# Shaping a minibinder against a WbuC cupin

An arginine sits on a loop of the target, right after a proline, offering a binder a positive charge beside a small nonpolar ring. The target is a cupin fold metalloprotein of the WbuC family from Lentisphaerota, and the binder is a 72-residue miniprotein. All structures here are computed models, so every effect on binding is a prediction and not a measurement.

Target sequence: MKIIDHEKLEELGALAVQAPRKRTHCNLHESLDAPIQRLCVTGEKETVFPPHRHRDKWELSVILKGRASVYIYHEDGSVKESFEMIPGGEALSAIEIPEGIWHNYVFRESGTTLLEVKKGPFTPIAPEDTAPFAGVKPA

Starting binder: SLYYKFTDAELQAISMAVYAGNDAEMERLFIEKLKEIGVENPEEILEQLKQKLKKKNEYPEDAIEEVLAAVQ

Co-folded model of the target and the binder:
Amino acid sequence: MKIIDHEKLEELGALAVQAPRKRTHCNLHESLDAPIQRLCVTGEKETVFPPHRHRDKWELSVILKGRASVYIYHEDGSVKESFEMIPGGEALSAIEIPEGIWHNYVFRESGTTLLEVKKGPFTPIAPEDTAPFAGVKPA
Amino acid sequence: SLYYKFTDAELQAISMAVYAGNDAEMERLFIEKLKEIGVENPEEILEQLKQKLKKKNEYPEDAIEEVLAAVQ
């Protein structure tokens, strides 16, 4: 049994502050070979998430703590859509991004945590699936 | 932290070697960079990375970051 409670979210926030990339993962999947990947991503307002796509994988993100913006891009790097994510609030609590869609996140509060659920097994992102454009950067 | 002394390209090459199961390439790239930086005990740092990479549920990028961040 794996539990993500308030104390765990606070722990992840402390770890993210200390990390060079200003982010940390809590991996719920038993291995990268799992048929469904499940992890928490915790980060800071300065954390950089470069835009990318998963050609053959959907990605479900659920915000557990904090506030995040999610950006959807056209192929030329212009913003197609954007959404604000807030737990249980007036904004989105969750978003499922279809395969092939260029996206990134910008965290708007310290210690923001997304629960990500993705089609598995894990495959590293190919260079052509890392965006050739910068995307929206942290404030 | 040693993390900031690696370029993004160097970190990516090490991670890709891990994903490909090419342990010899991962070790060579990691050690060569640590020696270039001039660290005193590069083999000890490599051993720490190898221990973290035994976890099947951890991303290589996270393991590399954690090991490099722990070195003063």

That arginine is the target's Arg21, and the proline is Pro20. The site also includes strand residues His25, Asn27, Gln37 and Leu39, a loop running from His29 to Leu32, and another carrying Phe122 and Pro124. Each variant is built on the best design so far, the baseline, and compared with it.

## Asn57Asp and Glu65Ser

What happens when the binder takes on Asn57Asp and Glu65Ser? The variant ranks far worse, with no reliable bound arrangement. In the baseline, loop residue Asn57 hydrogen-bonds through its backbone to the target's Asn27 and His29, while Glu65, on helix 4, forms a salt bridge with the target's Arg21. Aspartate would put negative charge near the target's Glu30, and serine cannot form a salt bridge, so either could be responsible.

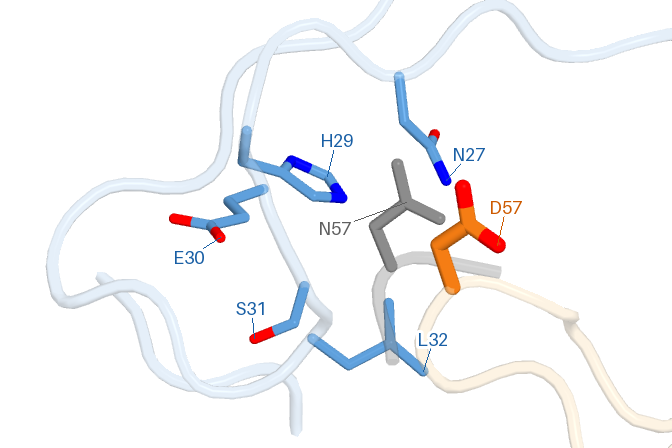
Asn57Asp beside target Asn27, His29 and Glu30, with the old side chain gray, the new one orange and target residues blue. These views use one predicted model apiece and draw its polar contacts as dashes; the text goes by what most predictions agree on, which may be fewer bonds.

## Lys56Asn and Tyr59Asp

How does the same binder loop respond to Lys56Asn and Tyr59Asp? The pair is computed to be strongly unfavorable, and the binder's placement becomes uncertain. Lys56 normally rests on the target's Ser31 and makes a backbone hydrogen bond with Leu32. Tyr59 lies against target Asn27, His29, Leu32, Leu39 and Phe122 and hydrogen-bonds to Gln37. A small, charged aspartate probably suits that partly hydrophobic pocket poorly, though Lys56Asn may contribute too.

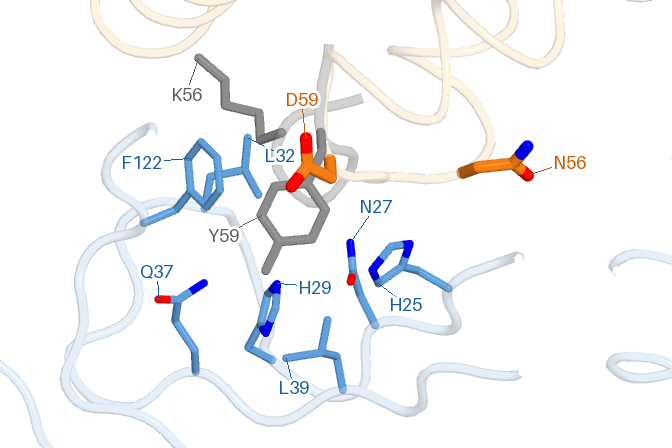
Tyr59Asp and Lys56Asn with target residues including Asn27, Leu32, Leu39 and Phe122.

## Tyr19Leu and Asn57Ser

What do Tyr19Leu and Asn57Ser do? The modelled interface deteriorates. On helix 1, leucine still covers the target's Phe122 and Pro124, as tyrosine does. Ser57 keeps the backbone hydrogen bond to target Asn27 but loses His29 and Glu30, perhaps because it is too short. Elsewhere, binder Tyr3 and Tyr4 leave the target's Pro20, and new contacts from binder Ser1, Gln12 and Ser15 apparently do not compensate.

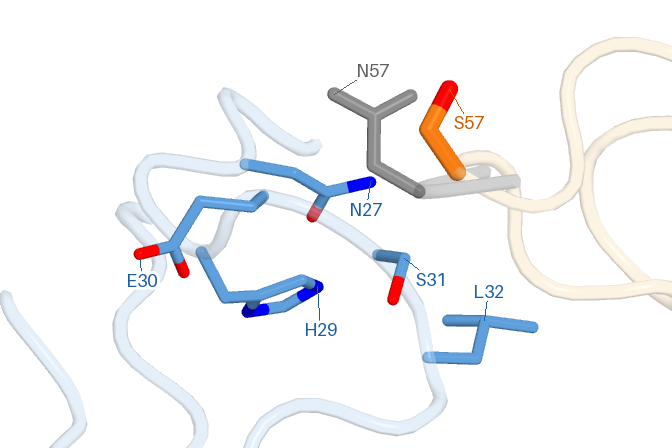
Asn57Ser with target Asn27 and the loop from His29 to Leu32.

## Ser1Arg and Tyr59His

Where do Ser1Arg and Tyr59His leave the design? It comes out far behind in the prediction, which finds no dependable way to dock it. The binder's Ser1 only grazes the target's Pro20, whereas Tyr59 is extensively engaged. Histidine is aromatic, but smaller and more polar, and may fill the space by target Leu32, Leu39 and Phe122 less well. An effect of the added arginine cannot be excluded.

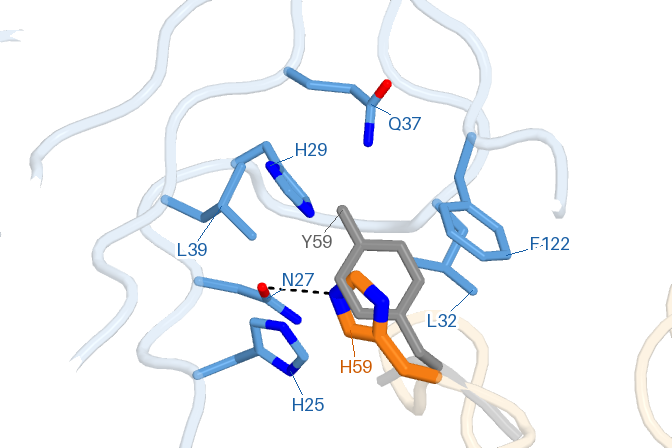
Tyr59His among target residues including His25, Leu32, Gln37, Leu39 and Phe122.

## Glu65Lys and Ala69Asn

And if helix 4 receives Glu65Lys and Ala69Asn? The mutations are predicted to destabilize the complex severely, leaving its geometry unresolved. Lysine would replace the salt bridge to the target's Arg21 with a like charge. Asparagine would put a larger, polar group where the binder's Ala69 meets target Pro20. Both are plausible mismatches.

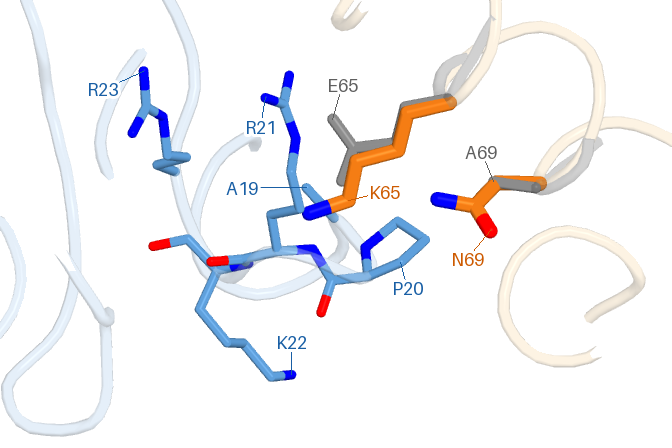
Glu65Lys and Ala69Asn, overlaid on the baseline's pose, near target Pro20 and Arg21.

## Lys56Arg and Glu61Lys

What follows from Lys56Arg and Glu61Lys? This variant ranks much worse and has no trustworthy pose. Arginine preserves the charge of binder Lys56 but brings a bulkier tip toward the target's Ser31. Glu61, on helix 4, only brushes the target's Arg21, yet reversing its charge could create repulsion, since electrostatic forces reach beyond direct contact.

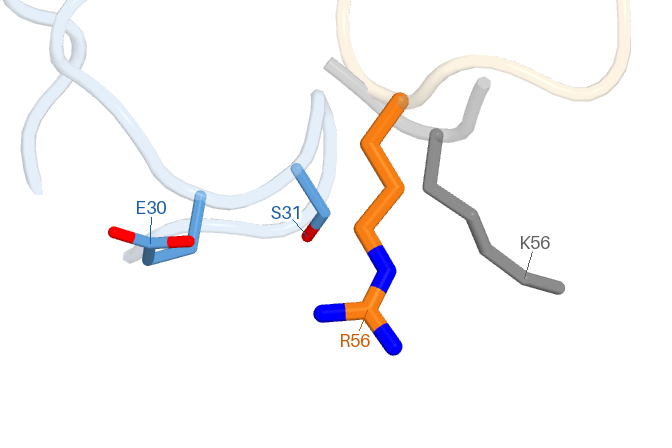
Lys56Arg, superimposed on the baseline's pose, beside target Glu30 and Ser31.

## Tyr4Asp and Lys55Asp

How does the binder fare with two more aspartates, from Tyr4Asp and Lys55Asp? It comes out ahead in the prediction and becomes the baseline. Loop residue Tyr4 had rested on the target's Pro20 and hydrogen-bonded to its backbone. Asp4 makes no lasting contact, and neither residue at loop position 55 does.

The gains appear at binder Asn57, which adds side-chain hydrogen bonds to target Asn27 and His29. Meanwhile, binder Lys56 leaves target Ser31, and binder Tyr59 gives up target His29 and Gln37. The loop may be settling into a better fit, but neither mutation can be credited alone.

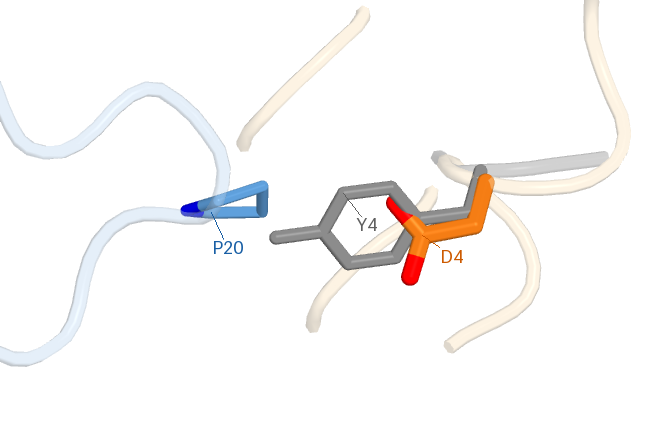
Tyr4Asp next to the target's Pro20.

## Asn57Ile and Glu58Asn

What is the effect of Asn57Ile and Glu58Asn? The modelled interface deteriorates sharply, to the point that no binding mode is credible. The binder's Asn57 now hydrogen-bonds to target Asn27 and His29 and to the backbone of His29 and Glu30. Isoleucine's branched hydrocarbon side chain can make no such bonds. That seems the likelier cause, as the neighboring Glu58 hardly reaches the target's Leu32.

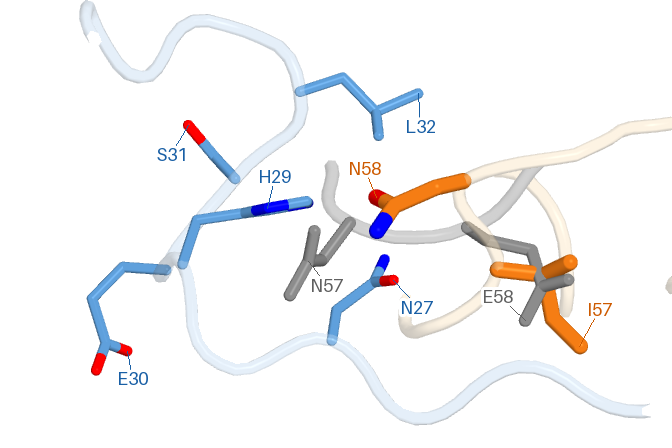
Asn57Ile and Glu58Asn, placed on the baseline's pose, with target Asn27, His29, Glu30 and Leu32.

## Ser1Leu and Glu58Met

What about two nonpolar replacements, Ser1Leu and Glu58Met? The predicted result is essentially unchanged, so the baseline stays. Leu1 settles against the target's Pro20, which serine only grazes, while Met58 remains at the fringe of target Leu32. Binder Met16 loses its contact with target Pro124, possibly offsetting the gain.

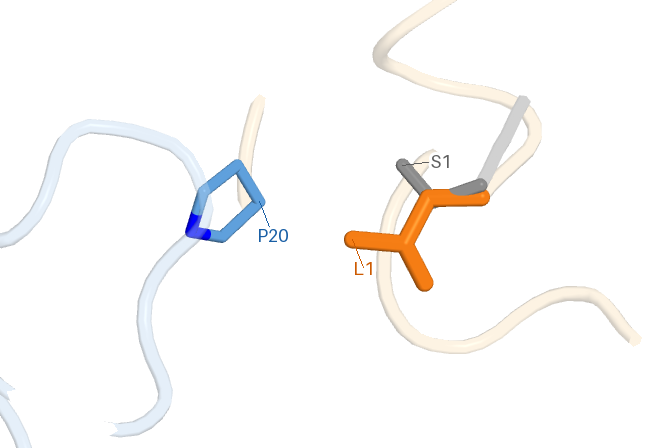
Ser1Leu beside the target's Pro20.

## Tyr3Met and Asn57Glu

How do Tyr3Met and Asn57Glu compare with the baseline? Together they are computed to be unfavorable. In the binder's N-terminal loop, methionine takes over tyrosine's contacts with target Pro20 and Arg21. Glu57, however, keeps only the backbone bond to target Asn27, suggesting that a longer, charged side chain cannot reproduce asparagine's network. Binder Tyr19 also loses target Phe122, and binder Tyr59 loses a hydrogen bond to Asn27, although binder Gln12 finds new backbone partners at target Ile125 and Ala126.

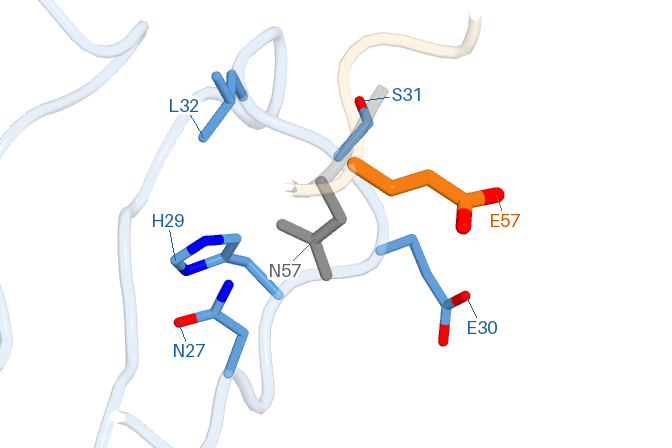
Asn57Glu with target Asn27, His29, Glu30 and Ser31.

## Lys56Tyr and Asn57Gly

What does the prediction make of Lys56Tyr and Asn57Gly? The variant falls far behind, without a well-defined complex. Glycine removes the side chain that bonds to target Asn27 and His29, and it may make the binder loop more flexible. A bulky tyrosine next door could also disturb the backbone hydrogen bond between position 56 and the target's Leu32.

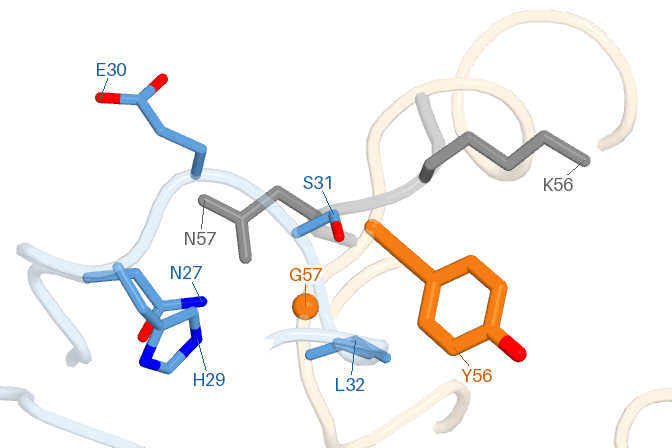
Asn57Gly and Lys56Tyr, laid over the baseline's pose, along target Asn27 and His29 through Leu32.

## Glu58Met and Glu66Gln

What comes of pairing Glu58Met with Glu66Gln? The combination is predicted to stabilize the complex, and both mutations are carried forward. Met58 still only skims the target's Leu32, and position 66, on helix 4, has no steady partner before or after. Binder Tyr59 firms up its contact with target Leu39, but the contacts explain little beyond that. Glu58Met brought no gain alongside Ser1Leu, so the benefit may come from Glu66Gln or from the pairing.

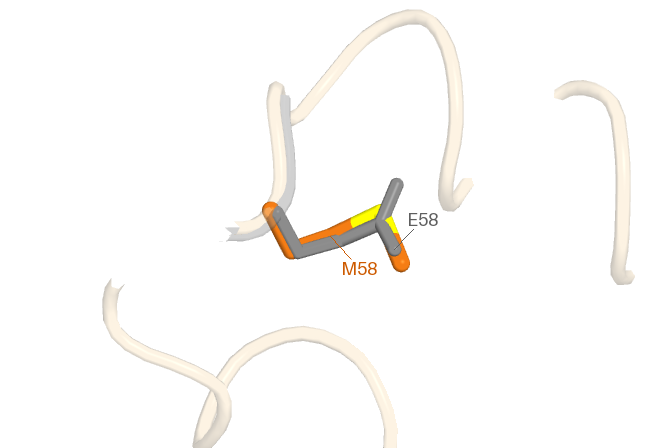
Glu58Met, with no target residue near enough to be shown.

## Tyr59Trp and Glu65Ala

What happens with Tyr59Trp and Glu65Ala? The variant ranks far worse, although it keeps a defined pose. Tryptophan reproduces tyrosine's contacts with target His25, Asn27, Leu32, Leu39 and Phe122, including the hydrogen bond to Asn27. Ala65 still touches target Pro20 and Arg21 but loses both the salt bridge and the hydrogen bond to Arg21's backbone, and binder Tyr3 also leaves Arg21. This points toward the missing carboxylate, without clearing the larger ring.

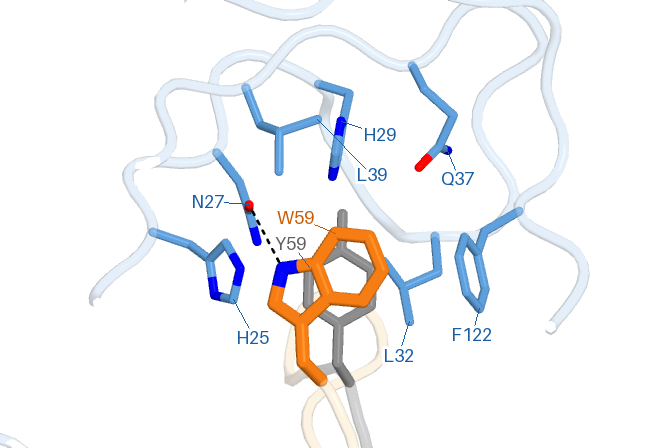
Tyr59Trp among target residues including His25, Asn27, Leu32, Leu39 and Phe122.

## Tyr19Phe and Glu61Gln

How do the conservative mutations Tyr19Phe and Glu61Gln perform? They come out behind in the prediction. Lacking the hydroxyl, Phe19 shifts from target Phe122 to Thr123 while keeping Pro124. Gln61 lies against target Arg21 but has no charge to attract it. Binder Tyr59 loses its hydrogen bond to target Asn27, and new contacts from binder Gln12 and Pro60 seem insufficient to make up the difference.

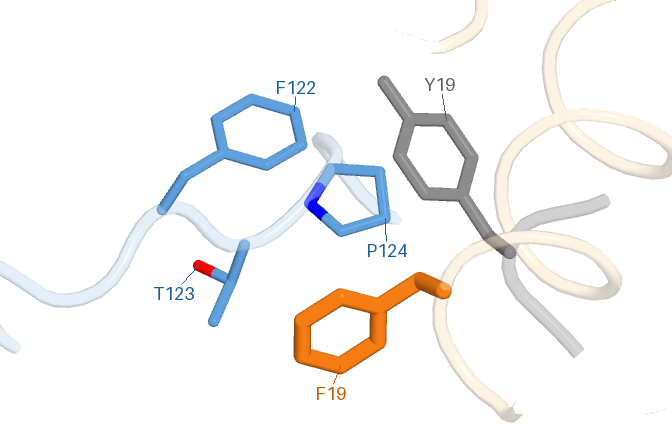
Tyr19Phe against target Phe122, Thr123 and Pro124.

## Asn57Arg and Ala69Val

What changes with Asn57Arg and Ala69Val? The modelled interface deteriorates. Val69 touches the target's Pro20 just as alanine does. Arg57 keeps backbone bonds to target Asn27 and His29, but loses asparagine's side-chain bonds and brings its positive charge close to the target's Lys2. Binder Tyr59 also trades target His25 and its bond to Asn27 for contact with His29. Again, the loop appears to fit best with asparagine.

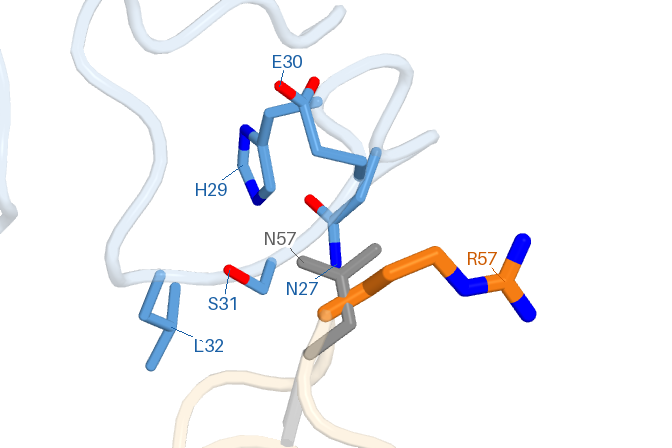
Asn57Arg facing target Asn27, His29 and Glu30.

## Lys56Thr and Asp62Gln

What is the outcome of Lys56Thr and Asp62Gln? They are computed to be highly unfavorable, and no convincing pose emerges. Asp62, on helix 4, forms a salt bridge with target Arg21 and a hydrogen bond with His25, and the longer, neutral glutamine cannot preserve that charge pairing. Branched threonine might also alter the backbone that bonds to target Leu32, so the cause remains ambiguous.

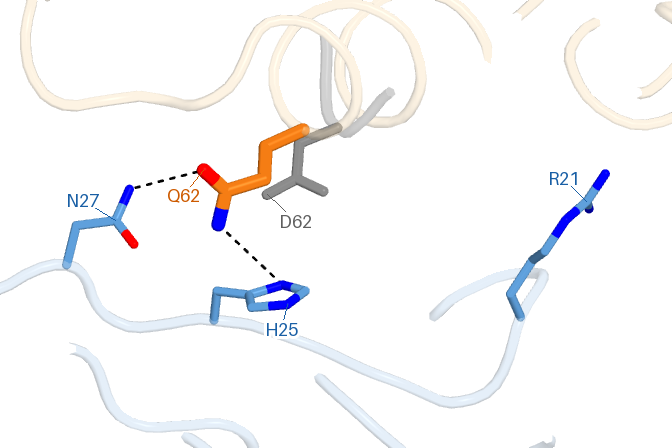
Asp62Gln near target Arg21, His25 and Asn27.

## The resulting design

The best design carries Tyr4Asp, Lys55Asp, Glu58Met and Glu66Gln. It ranks far better than the start, with a confidently predicted interface, although none of the new side chains grips the target.

Final binder: SLYDKFTDAELQAISMAVYAGNDAEMERLFIEKLKEIGVENPEEILEQLKQKLKDKNMYPEDAIEQVLAAVQ

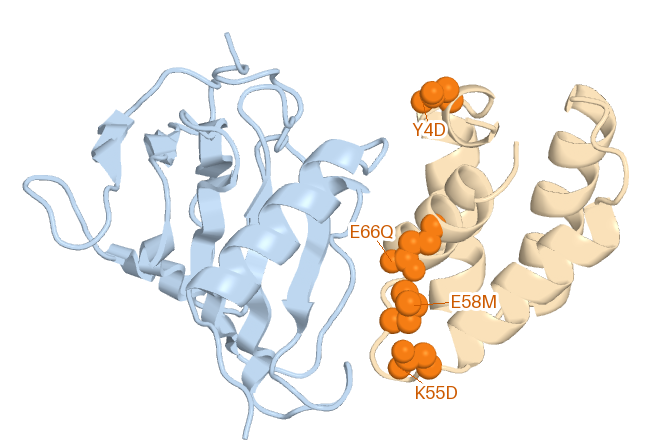
The whole final complex, with the target pale blue, the binder pale orange and the mutated side chains as orange spheres.

## What the target wants from a binder

Because the mutations come in pairs, preferences at single positions are inferences. The predictions favor carboxylates at binder positions 62 and 65 to pair with the target's Arg21, with Asp62 also reaching His25. They favor asparagine at 57, a compact, neutral donor and acceptor for target Asn27 and the His29–Glu30 loop, and tyrosine at 59 to lie against target His25, Asn27, Leu32, Leu39 and Phe122.

Around that core, binder Lys56 makes a backbone bond to target Leu32, binder Tyr3 and Ala69 cover target Pro20, and binder Tyr19 covers target Phe122 and Pro124. The models argue against removing negative charge or adding positive charge opposite Arg21, replacing Asn57, or shrinking Tyr59. The predicted gains come from peripheral binder positions, in variants that leave this core in place.